The target's sequence, a DUF4274 domain-containing protein from Flavobacteriales: MSTKELFVTDNAIDLAIERLENMDTTEINNLFETLSHDQPYLMGFVVGLGEGLDNNEAEEDLFYLTMVIWHSIELSQNDKTIKIEEDKLKELEEKMMNRFDEVMSFTDENEEDEIAQMIATSSQPALVSYLADEFFSDEYTNLAEEKVAKMFSCMSVVAEKLAER
The starting binder, an 83-residue minibinder: RKEEKKIAYALSFLLAFLKILVKEPSNGDSISDETIEFYVSVAKKVIDRVGDKASDEVRKIIEEIKSLIDELEDYVEKERRKR

Predicted starting complex, target first:
């Protein structure tokens, strides 16, 4: 096992968020330009998905979380992410839809256990846990359950794919 | 404040993406006119949400986005005339 293939840690996620919060406009624009050069097809995928949510705040959250995910992976691996090529987007969408179906099948009685299982078996447990905290907290109680499940499924699948070496 | 910061991130995301999109048509890659128009419409909706409440920094980003939108719309119009 190489150090580059270790899980993204809670500390790396916290550092990414702290850095994003403290960057000035020039630094943020340069960082987003790097993302666009490294992951152009992923950015288009996220833009399309965000429009489909038909909710302004949810769309903005997807763009922000994509940057948090991407930046925390690059900080943790200390290397550029591997470009997700256009022909891999269909695979990504299929994984997202399968996870969406799984999340929508949760009952009130089993949701906590199922989310914990999903985190424990993920290739990126810290990232998926962070996303679960973001999407299944009280903060999103005003958004339709289907939209929350779609956002979580999208961002968690993206996180796992983007972190692959 | 939190909301302004998220809006700024979304605009910076879109700005960076549109810069690549302008470059891809120039390279001869096959991106459909409908796909370009879709991304342009998304960008327009995001800037319309900001309105005139934007800080000077956010307004500068919006102006760059508007310029890229104009370039993309001009490109699409020129490609349709070739057909």
């Amino acid at each position: 096992m190489s150090t580059k293939e270790l899980f993204v840690t809670d500390n790396a996620i916290d550092l990414a968020i702290e850095r994003l919060e403290n960057m000035d406009t020039t630094e943020i624009n340069n960082l987003f330009e790097t993302l666009s050069h490294d992951q152009p097809y992923l950015m288009g995928f996220v833009v399309g998905l965000g429009e489909g949510l038909d909710n302004n705040e949810a769309e903005e959250d997807l763009f922000y979380l994509t940057m948090v995910i991407w930046h925390s992976i690059e900080l943790s691996q200390n290397d550029k992410t591997i470009k997700i090529e256009e022909d891999k987007l269909k695979e990504l969408e299929e994984k997202m839809m399968n996870r969406f179906d799984e999340v929508m099948s949760f009952t009130d009685e089993n949701e906590e256990d199922e989310i914990a299982q999903m985190i424990a078996t993920s290739s990126q447990p810290a990232l998926v846990s962070y996303l679960a905290d973001e999407f299944f907290s009280d903060e999103y109680t005003n958004l339709a359950e289907e939209k929350v499940a779609k956002m979580f499924s999208c961002m968690s699948v993206v996180a796992e794919k983007l972190a692959e070496r | 404040r939190k909301e302004e910061k998220k809006i700024a991130y979304a605009l910076s995301f879109l700005l960076a993406f549109l810069k690549i999109l302008v470059k891809e048509p120039s390279n001869g890659d096959s991106i459909s006119d409908e796909t370009i128009e879709f991304y342009v419409s998304v960008a327009k909706k995001v800037i319309d949400r900001v309105g005139d409440k934007a800080s000077d920094e956010v307004r500068k980003i919006i102006e760059e986005i508007k310029s890229l939108i104009d370039e993309l719309e001009d490109y699409v119009e020129k490609e349709r005339r070739k057909r």

Let's begin with the site. On the target, the modelled surface is built from helices. Its middle is largely nonpolar, with Phe32, Met43, Val46, Val47, Phe63 and Tyr64, and along one side runs an acidic stretch that includes Glu51, Glu57, Glu59, Glu60 and Asp61.

The binder was modelled as three helices. Helix 1 supplied most of the contacts, with Tyr9, Phe13, Leu14 and Phe17 facing the nonpolar surface. Helix 2 added Phe38, Tyr39, Val42, Lys45 and Arg49. Helix 3 contributed little beyond Glu57, which hydrogen-bonded to the target's Thr25. Every structure and every outcome you'll hear about was computed; nothing was measured at the bench.

In each round, substitutions were made on the best design so far, which I'll call the baseline. Try to guess each result before I give it.

The first round paired F13M with L14I, both in helix 1. Phe13 sat among the target's Phe32, Leu35, Met43, Val46, Phe63 and Thr66, while Leu14 touched Phe63. The pair was expected to hurt badly, so the baseline stayed as it was. The model gave no trustworthy placement for the new side chains, so contacts can't explain the loss. One possibility is that the nonpolar surface missed Phe13's aromatic ring, but the two changes can't be separated.

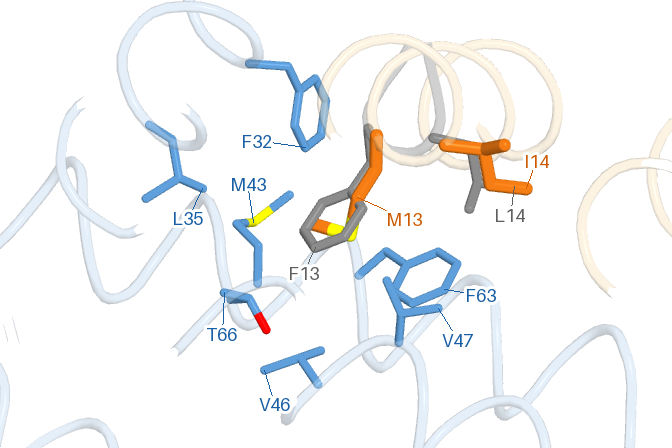
F13M and L14I near the target's Phe32, Met43, Val46 and Phe63, with the old side chains in gray, the new ones in orange and the target's residues in blue. Each close-up shows one of several predicted models, with close polar atoms joined by dashes; some don't hold up in repeat predictions, and the text doesn't count them.

Next came R49N in helix 2 with I61D in helix 3. Arg49 hydrogen-bonded to the target's Asn56 and formed salt bridges with Glu59 and Glu60; Ile61 only grazed Thr25. No clear change was predicted, and the baseline was kept. Asn49 held on to Asn56 but lost both salt bridges, while Asp61 gained a hydrogen bond to the target's Asn29. Perhaps the gain offset the loss, though the pair can't tell us.

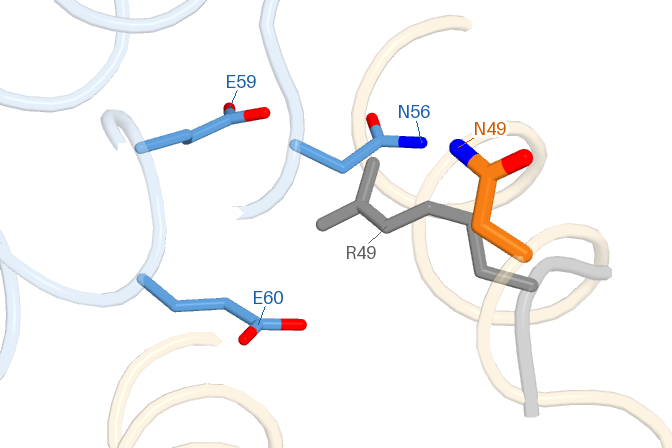
R49N beside the target's Asn56, Glu59 and Glu60.

The third round combined K6R and Y9F on helix 1. Lys6 made a salt bridge with the target's Asp61. Tyr9 lay against Leu20, Ile28, Phe32 and Tyr64, and its side chain hydrogen-bonded to the backbone of Leu20. Predicted binding came out level, so neither substitution was carried forward. Arg6 preserved the salt bridge, and Phe9 kept all four neighbors without the hydrogen bond. Retained charge and aromaticity probably account for the steady result.

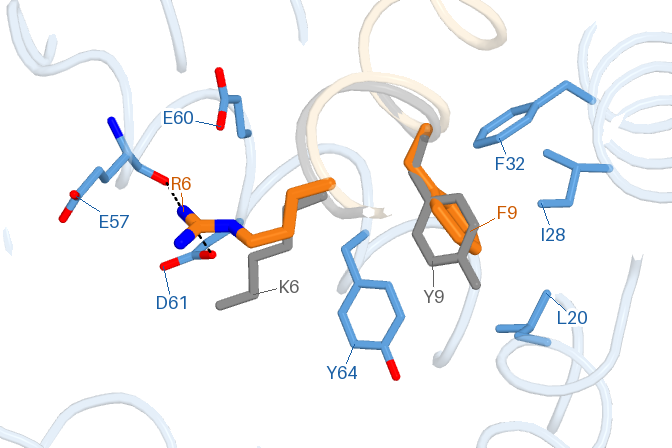
K6R and Y9F near the target's Leu20, Phe32, Asp61 and Tyr64.

We then returned to Arg49 with a single substitution, R49I. The baseline arginine still had its hydrogen bond to Asn56 and its salt bridges to Glu59 and Glu60. This time there was a predicted loss, and Arg49 remained. Ile49 still touched Asn56, but it could offer neither the hydrogen bond nor a positive charge. That missing polarity beside two acids is the likely reason.

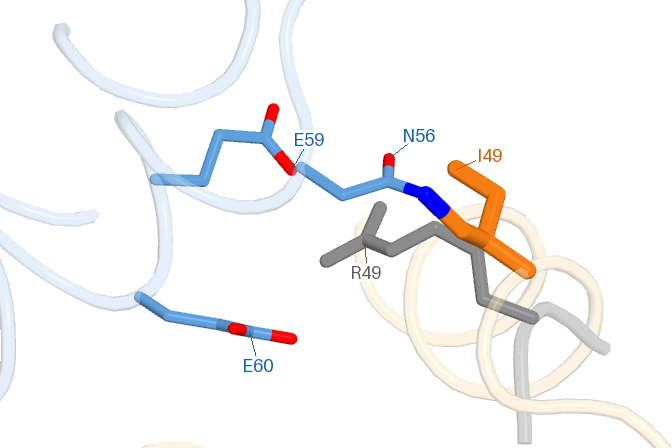
R49I facing the target's Asn56, Glu59 and Glu60.

Round five brought two larger side chains, A16F and Y39W. Ala16 touched the target's Phe32, and its backbone hydrogen-bonded to Ser36; Tyr39, in helix 2, rested on Gly44 and Val47. The model expected no real difference, and the baseline carried on unchanged. Phe16 reached Asn29, Phe32 and Glu33 but gave up the backbone hydrogen bond, while Trp39 exchanged Gly44 for Gly48. New contact may simply have balanced what was lost.

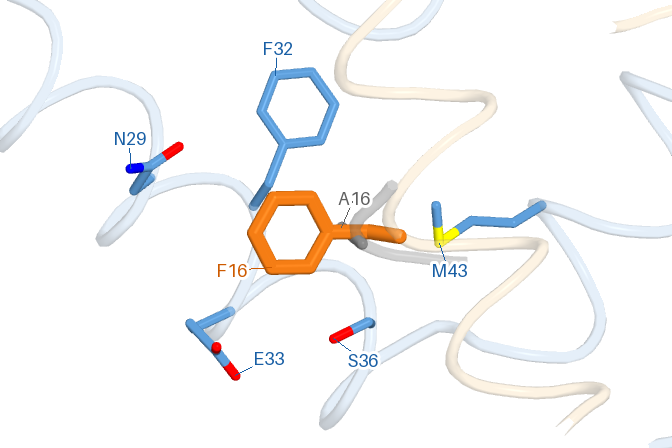
A16F near the target's Asn29, Phe32, Glu33 and Ser36.

Then I20T, alone, toward the far end of helix 1. Ile20 lay against the target's Ser36 and His37. The substitution is expected to hurt, and isoleucine was retained. Thr20 did make a hydrogen bond to Ser36, but its contact with His37 disappeared. Threonine is smaller and more polar, so the new hydrogen bond probably didn't repay the lost nonpolar contact.

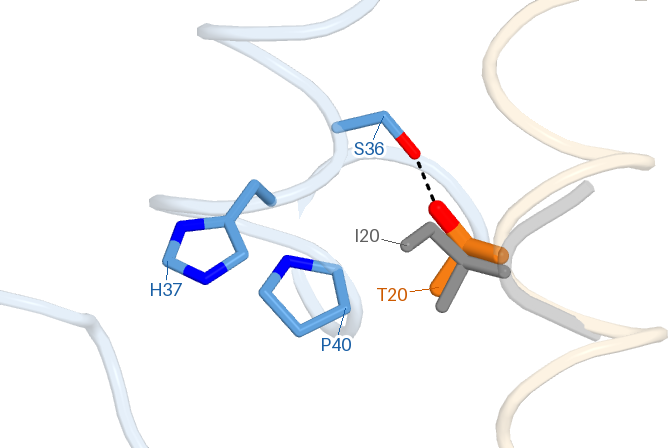
I20T beside the target's Ser36, His37 and Pro40.

Round seven put glycine at two positions: F13G and I20G. Phe13 had its broad nonpolar surroundings, from Phe32 across to Phe63, and Ile20 had Ser36 and His37. A predicted loss followed, leaving the baseline in place. Gly13 only brushed Phe32, Met43 and Phe63, and Gly20 had no lasting contact. Removing two nonpolar side chains likely cost more than the small new contact between the binder's Ser12 and the target's Asn29 returned. How the cost divides between the positions is unknown.

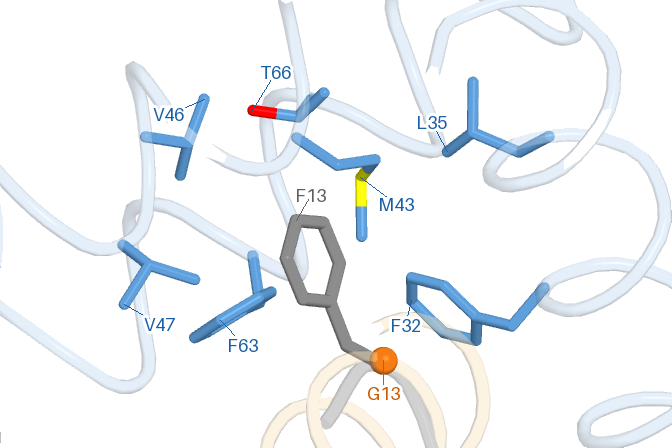
F13G among the target's Phe32, Met43, Val46 and Phe63.

Now A16G with E34D. Ala16 again had Phe32 beside it and a backbone hydrogen bond to Ser36; Glu34, in helix 2, made no steady contact with the target. This pair is expected to help, so both substitutions entered the baseline. Gly16 came only lightly near Phe32, Glu33 and Ser36, while the backbone of Phe17 picked up a hydrogen bond to Ser36 and Ile7 met Glu60. The smaller residue may have allowed a slightly different fit, but the contacts don't settle it, nor do they show which substitution mattered.

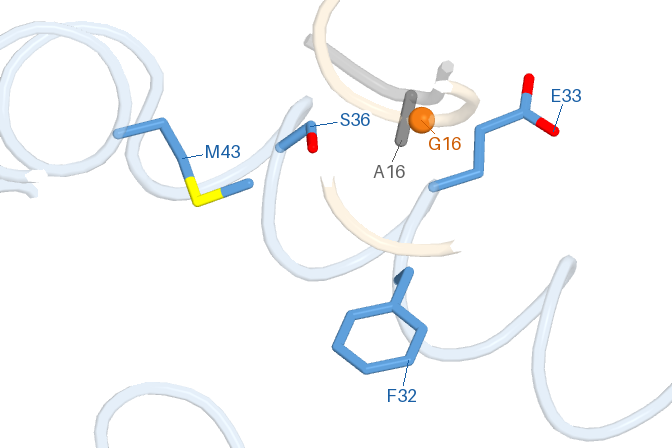
A16G near the target's Phe32, Glu33, Ser36 and Met43.

On that new baseline, A8L enlarged a helix 1 residue that had no steady partner on the target. Predicted binding hardly moved, and Ala8 stayed. Leu8 came just within reach of Thr25 and Ile28. Elsewhere, Lys5 gained contact with Glu21 while Ile7 lost Glu60. The extra nonpolar bulk probably found too little surface to matter.

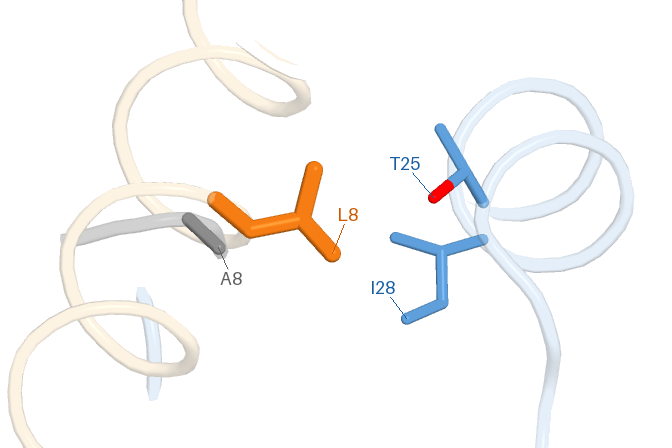
A8L near the target's Thr25 and Ile28.

Round ten made helix 1 more charged, with Y9K and S12E. Tyr9 sat by Leu20, Ile28, Phe32 and Tyr64; Ser12 hydrogen-bonded to Asn29 and touched Phe32. The outcome was a large predicted loss, and neither substitution was kept. No reliable placement came back for either new side chain, so what follows is a guess: charged groups probably suit these partly nonpolar surroundings poorly. The pair doesn't say which one did more harm.

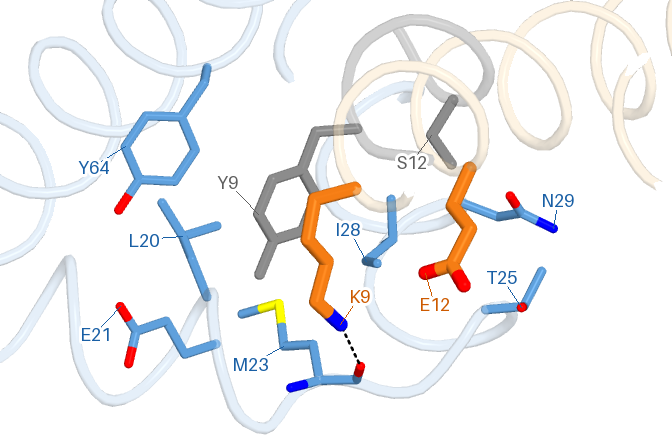
Y9K and S12E near the target's Leu20, Ile28, Asn29 and Tyr64.

F17L was tried by itself. Phe17 lay across the target's Met43, Gly44 and Val47, with its backbone hydrogen-bonded to Ser36. Leucine is expected to hurt here, so phenylalanine held its place. The backbone hydrogen bond survived, but the three side-chain contacts did not. Leucine is smaller and lacks the aromatic ring, which probably left that patch poorly covered.

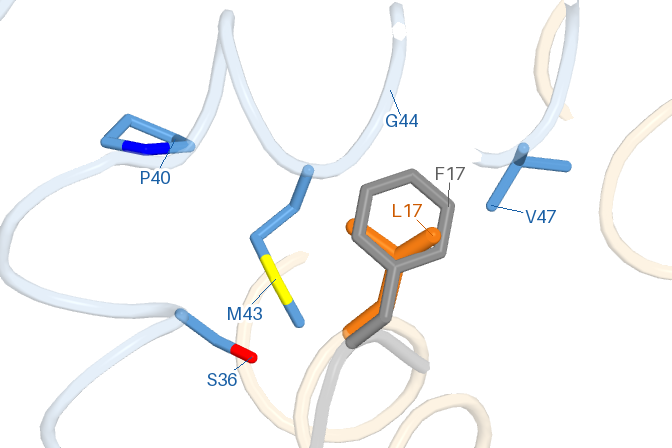
F17L beside the target's Ser36, Met43, Gly44 and Val47.

K6V followed, another single substitution. Lys6 rested against the target's Asp61 and formed a salt bridge with it. Valine brought a large predicted loss, and the lysine was kept. Val6 touched Glu60 instead, with no charge to offer. Beside acidic residues, losing the positive charge is the likeliest cause.

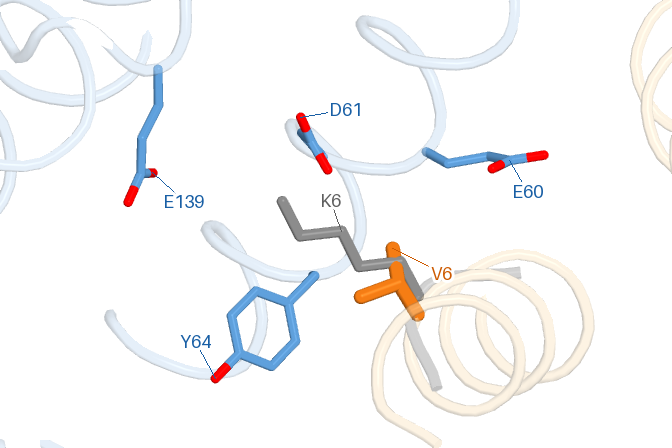
K6V near the target's Glu60, Asp61 and Tyr64.

Position 6 came up again at once, as K6R together with E24M. Lys6 still held Asp61, while Glu24, near the end of helix 1, had no steady target contact. Here the model showed a predicted gain, and both substitutions joined the baseline. Arg6 kept the salt bridge, and Met24 lightly met Pro40 and Tyr41. Replacing a charged side chain with a nonpolar one near Tyr41 may have helped, but the pair leaves the credit undivided.

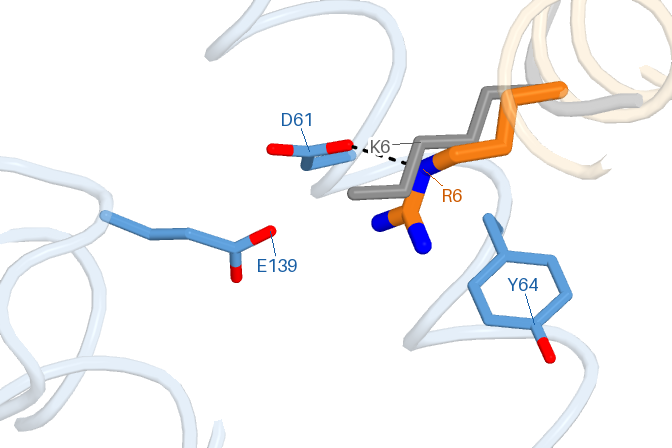
K6R facing the target's Asp61 and Tyr64.

K2S and K23E then removed two lysines. Lys2 had no steady contact, and Lys23 only skimmed the target's Glu33. The forecast was essentially flat, so the baseline didn't change. Neither new residue held the target. Arg1 now reached Asp61 and Tyr64, while Arg6 shifted its salt bridge from Asp61 to Glu60. Neither lysine had much contact to lose, which probably explains the small effect.

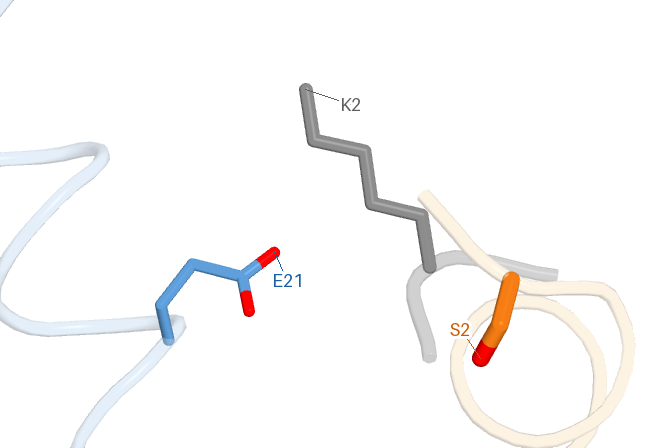
K2S near the target's Glu21.

Arg49 returned with R49Q. It still hydrogen-bonded to Asn56 and paired with Glu59 and Glu60. Glutamine is expected to hurt badly, and it was left out. Gln49 kept Asn56 but lost both salt bridges, so the missing positive charge is the likely problem. R49N had shown no clear change despite the same loss, but it came with I61D, which may have masked a cost.

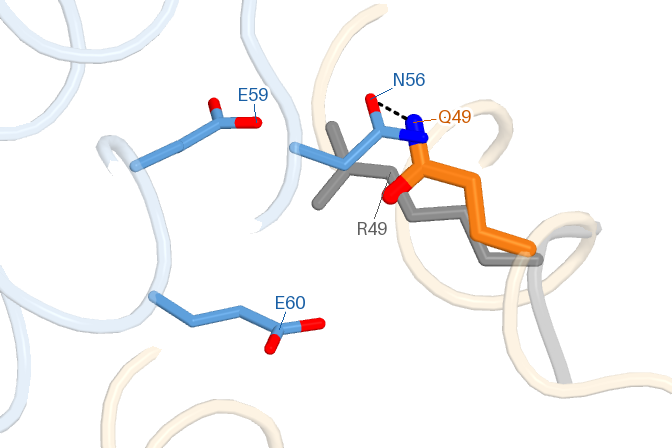
R49Q beside the target's Asn56, Glu59 and Glu60.

Next, D29N in a loop and K45D in helix 2. Asp29 lightly touched the target's Tyr41; Lys45 formed a salt bridge with Glu51. Together they gave a predicted loss, and the baseline stood. Asn29 made the same light contact as before, whereas Asp45 placed a negative charge near Glu51. Repulsion between like charges is the more likely reason, though the two weren't tested apart.

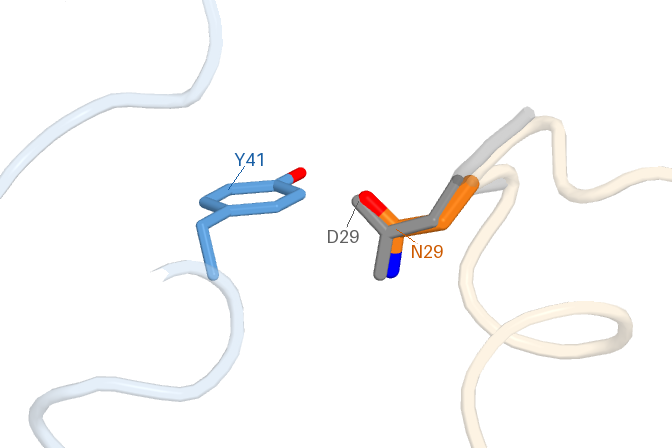
D29N near the target's Tyr41.

Then L14F, alone. Leu14 rested on the target's Phe63. This substitution is expected to help, and it was carried into the baseline. Phe14 kept Phe63 and also reached Val47, while Phe13 gained Val47 and lost Thr66. The hydrogen bond from Tyr9 to the backbone of Leu20 went missing, too. The larger aromatic side chain probably covered more of the nonpolar surface, enough to outweigh those losses.

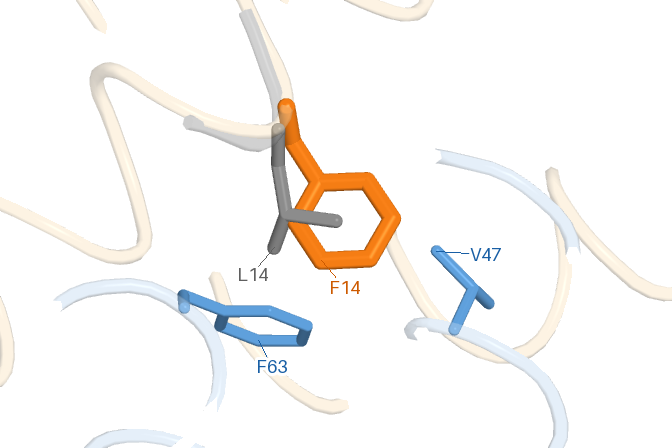
L14F between the target's Val47 and Phe63.

That was the final round, and its baseline is the overall best design. It carries K6R, L14F, A16G, E24M and E34D, and compared with the start it shows a large predicted gain.

The final binder: RKEEKRIAYALSFFLGFLKILVKMPSNGDSISDDTIEFYVSVAKKVIDRVGDKASDEVRKIIEEIKSLIDELEDYVEKERRKR

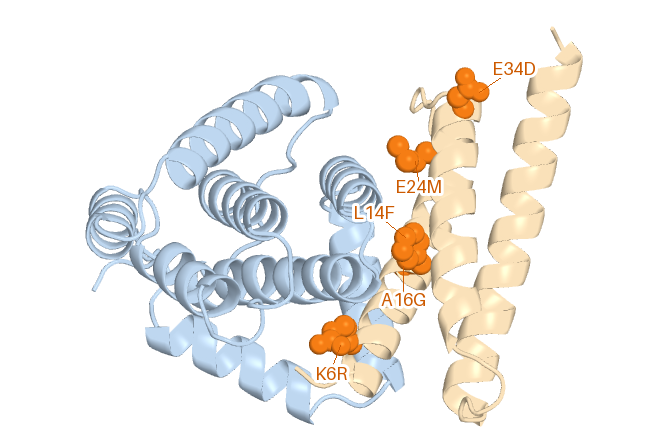
The whole final complex, with the target in pale blue, the binder in pale orange and the side chains that differ from the start as orange spheres.

So what does this target seem to want? The predictions favor a broad nonpolar face on helix 1. Phenylalanine is the best-supported choice at positions 14 and 17, where single substitutions compared it with leucine. Position 13 also appears to need its phenylalanine, though both tests there changed a second residue. Position 9 seems to want an aromatic side chain; phenylalanine kept its contacts, but only in a pair. At position 20, isoleucine is favored over the smaller, more polar threonine.

Around that face, the predictions favor positive charge opposite the target's acids. Position 6 should carry lysine or arginine, with no proof that one beats the other. Position 49 favors arginine for Glu59 and Glu60, with the asparagine pair as the unresolved exception. Lysine at 45 suits Glu51, although the evidence comes from a pair.

Glycine at 16 and methionine at 24 belong to the best design, but neither was tested alone. Extra bulk at position 8 brought nothing clear. The things to avoid are uncharged side chains at position 6, acidic ones facing Glu51, and, more tentatively, charged ones at positions 9 and 12. Whether any of these designs truly binds remains an open question for the bench.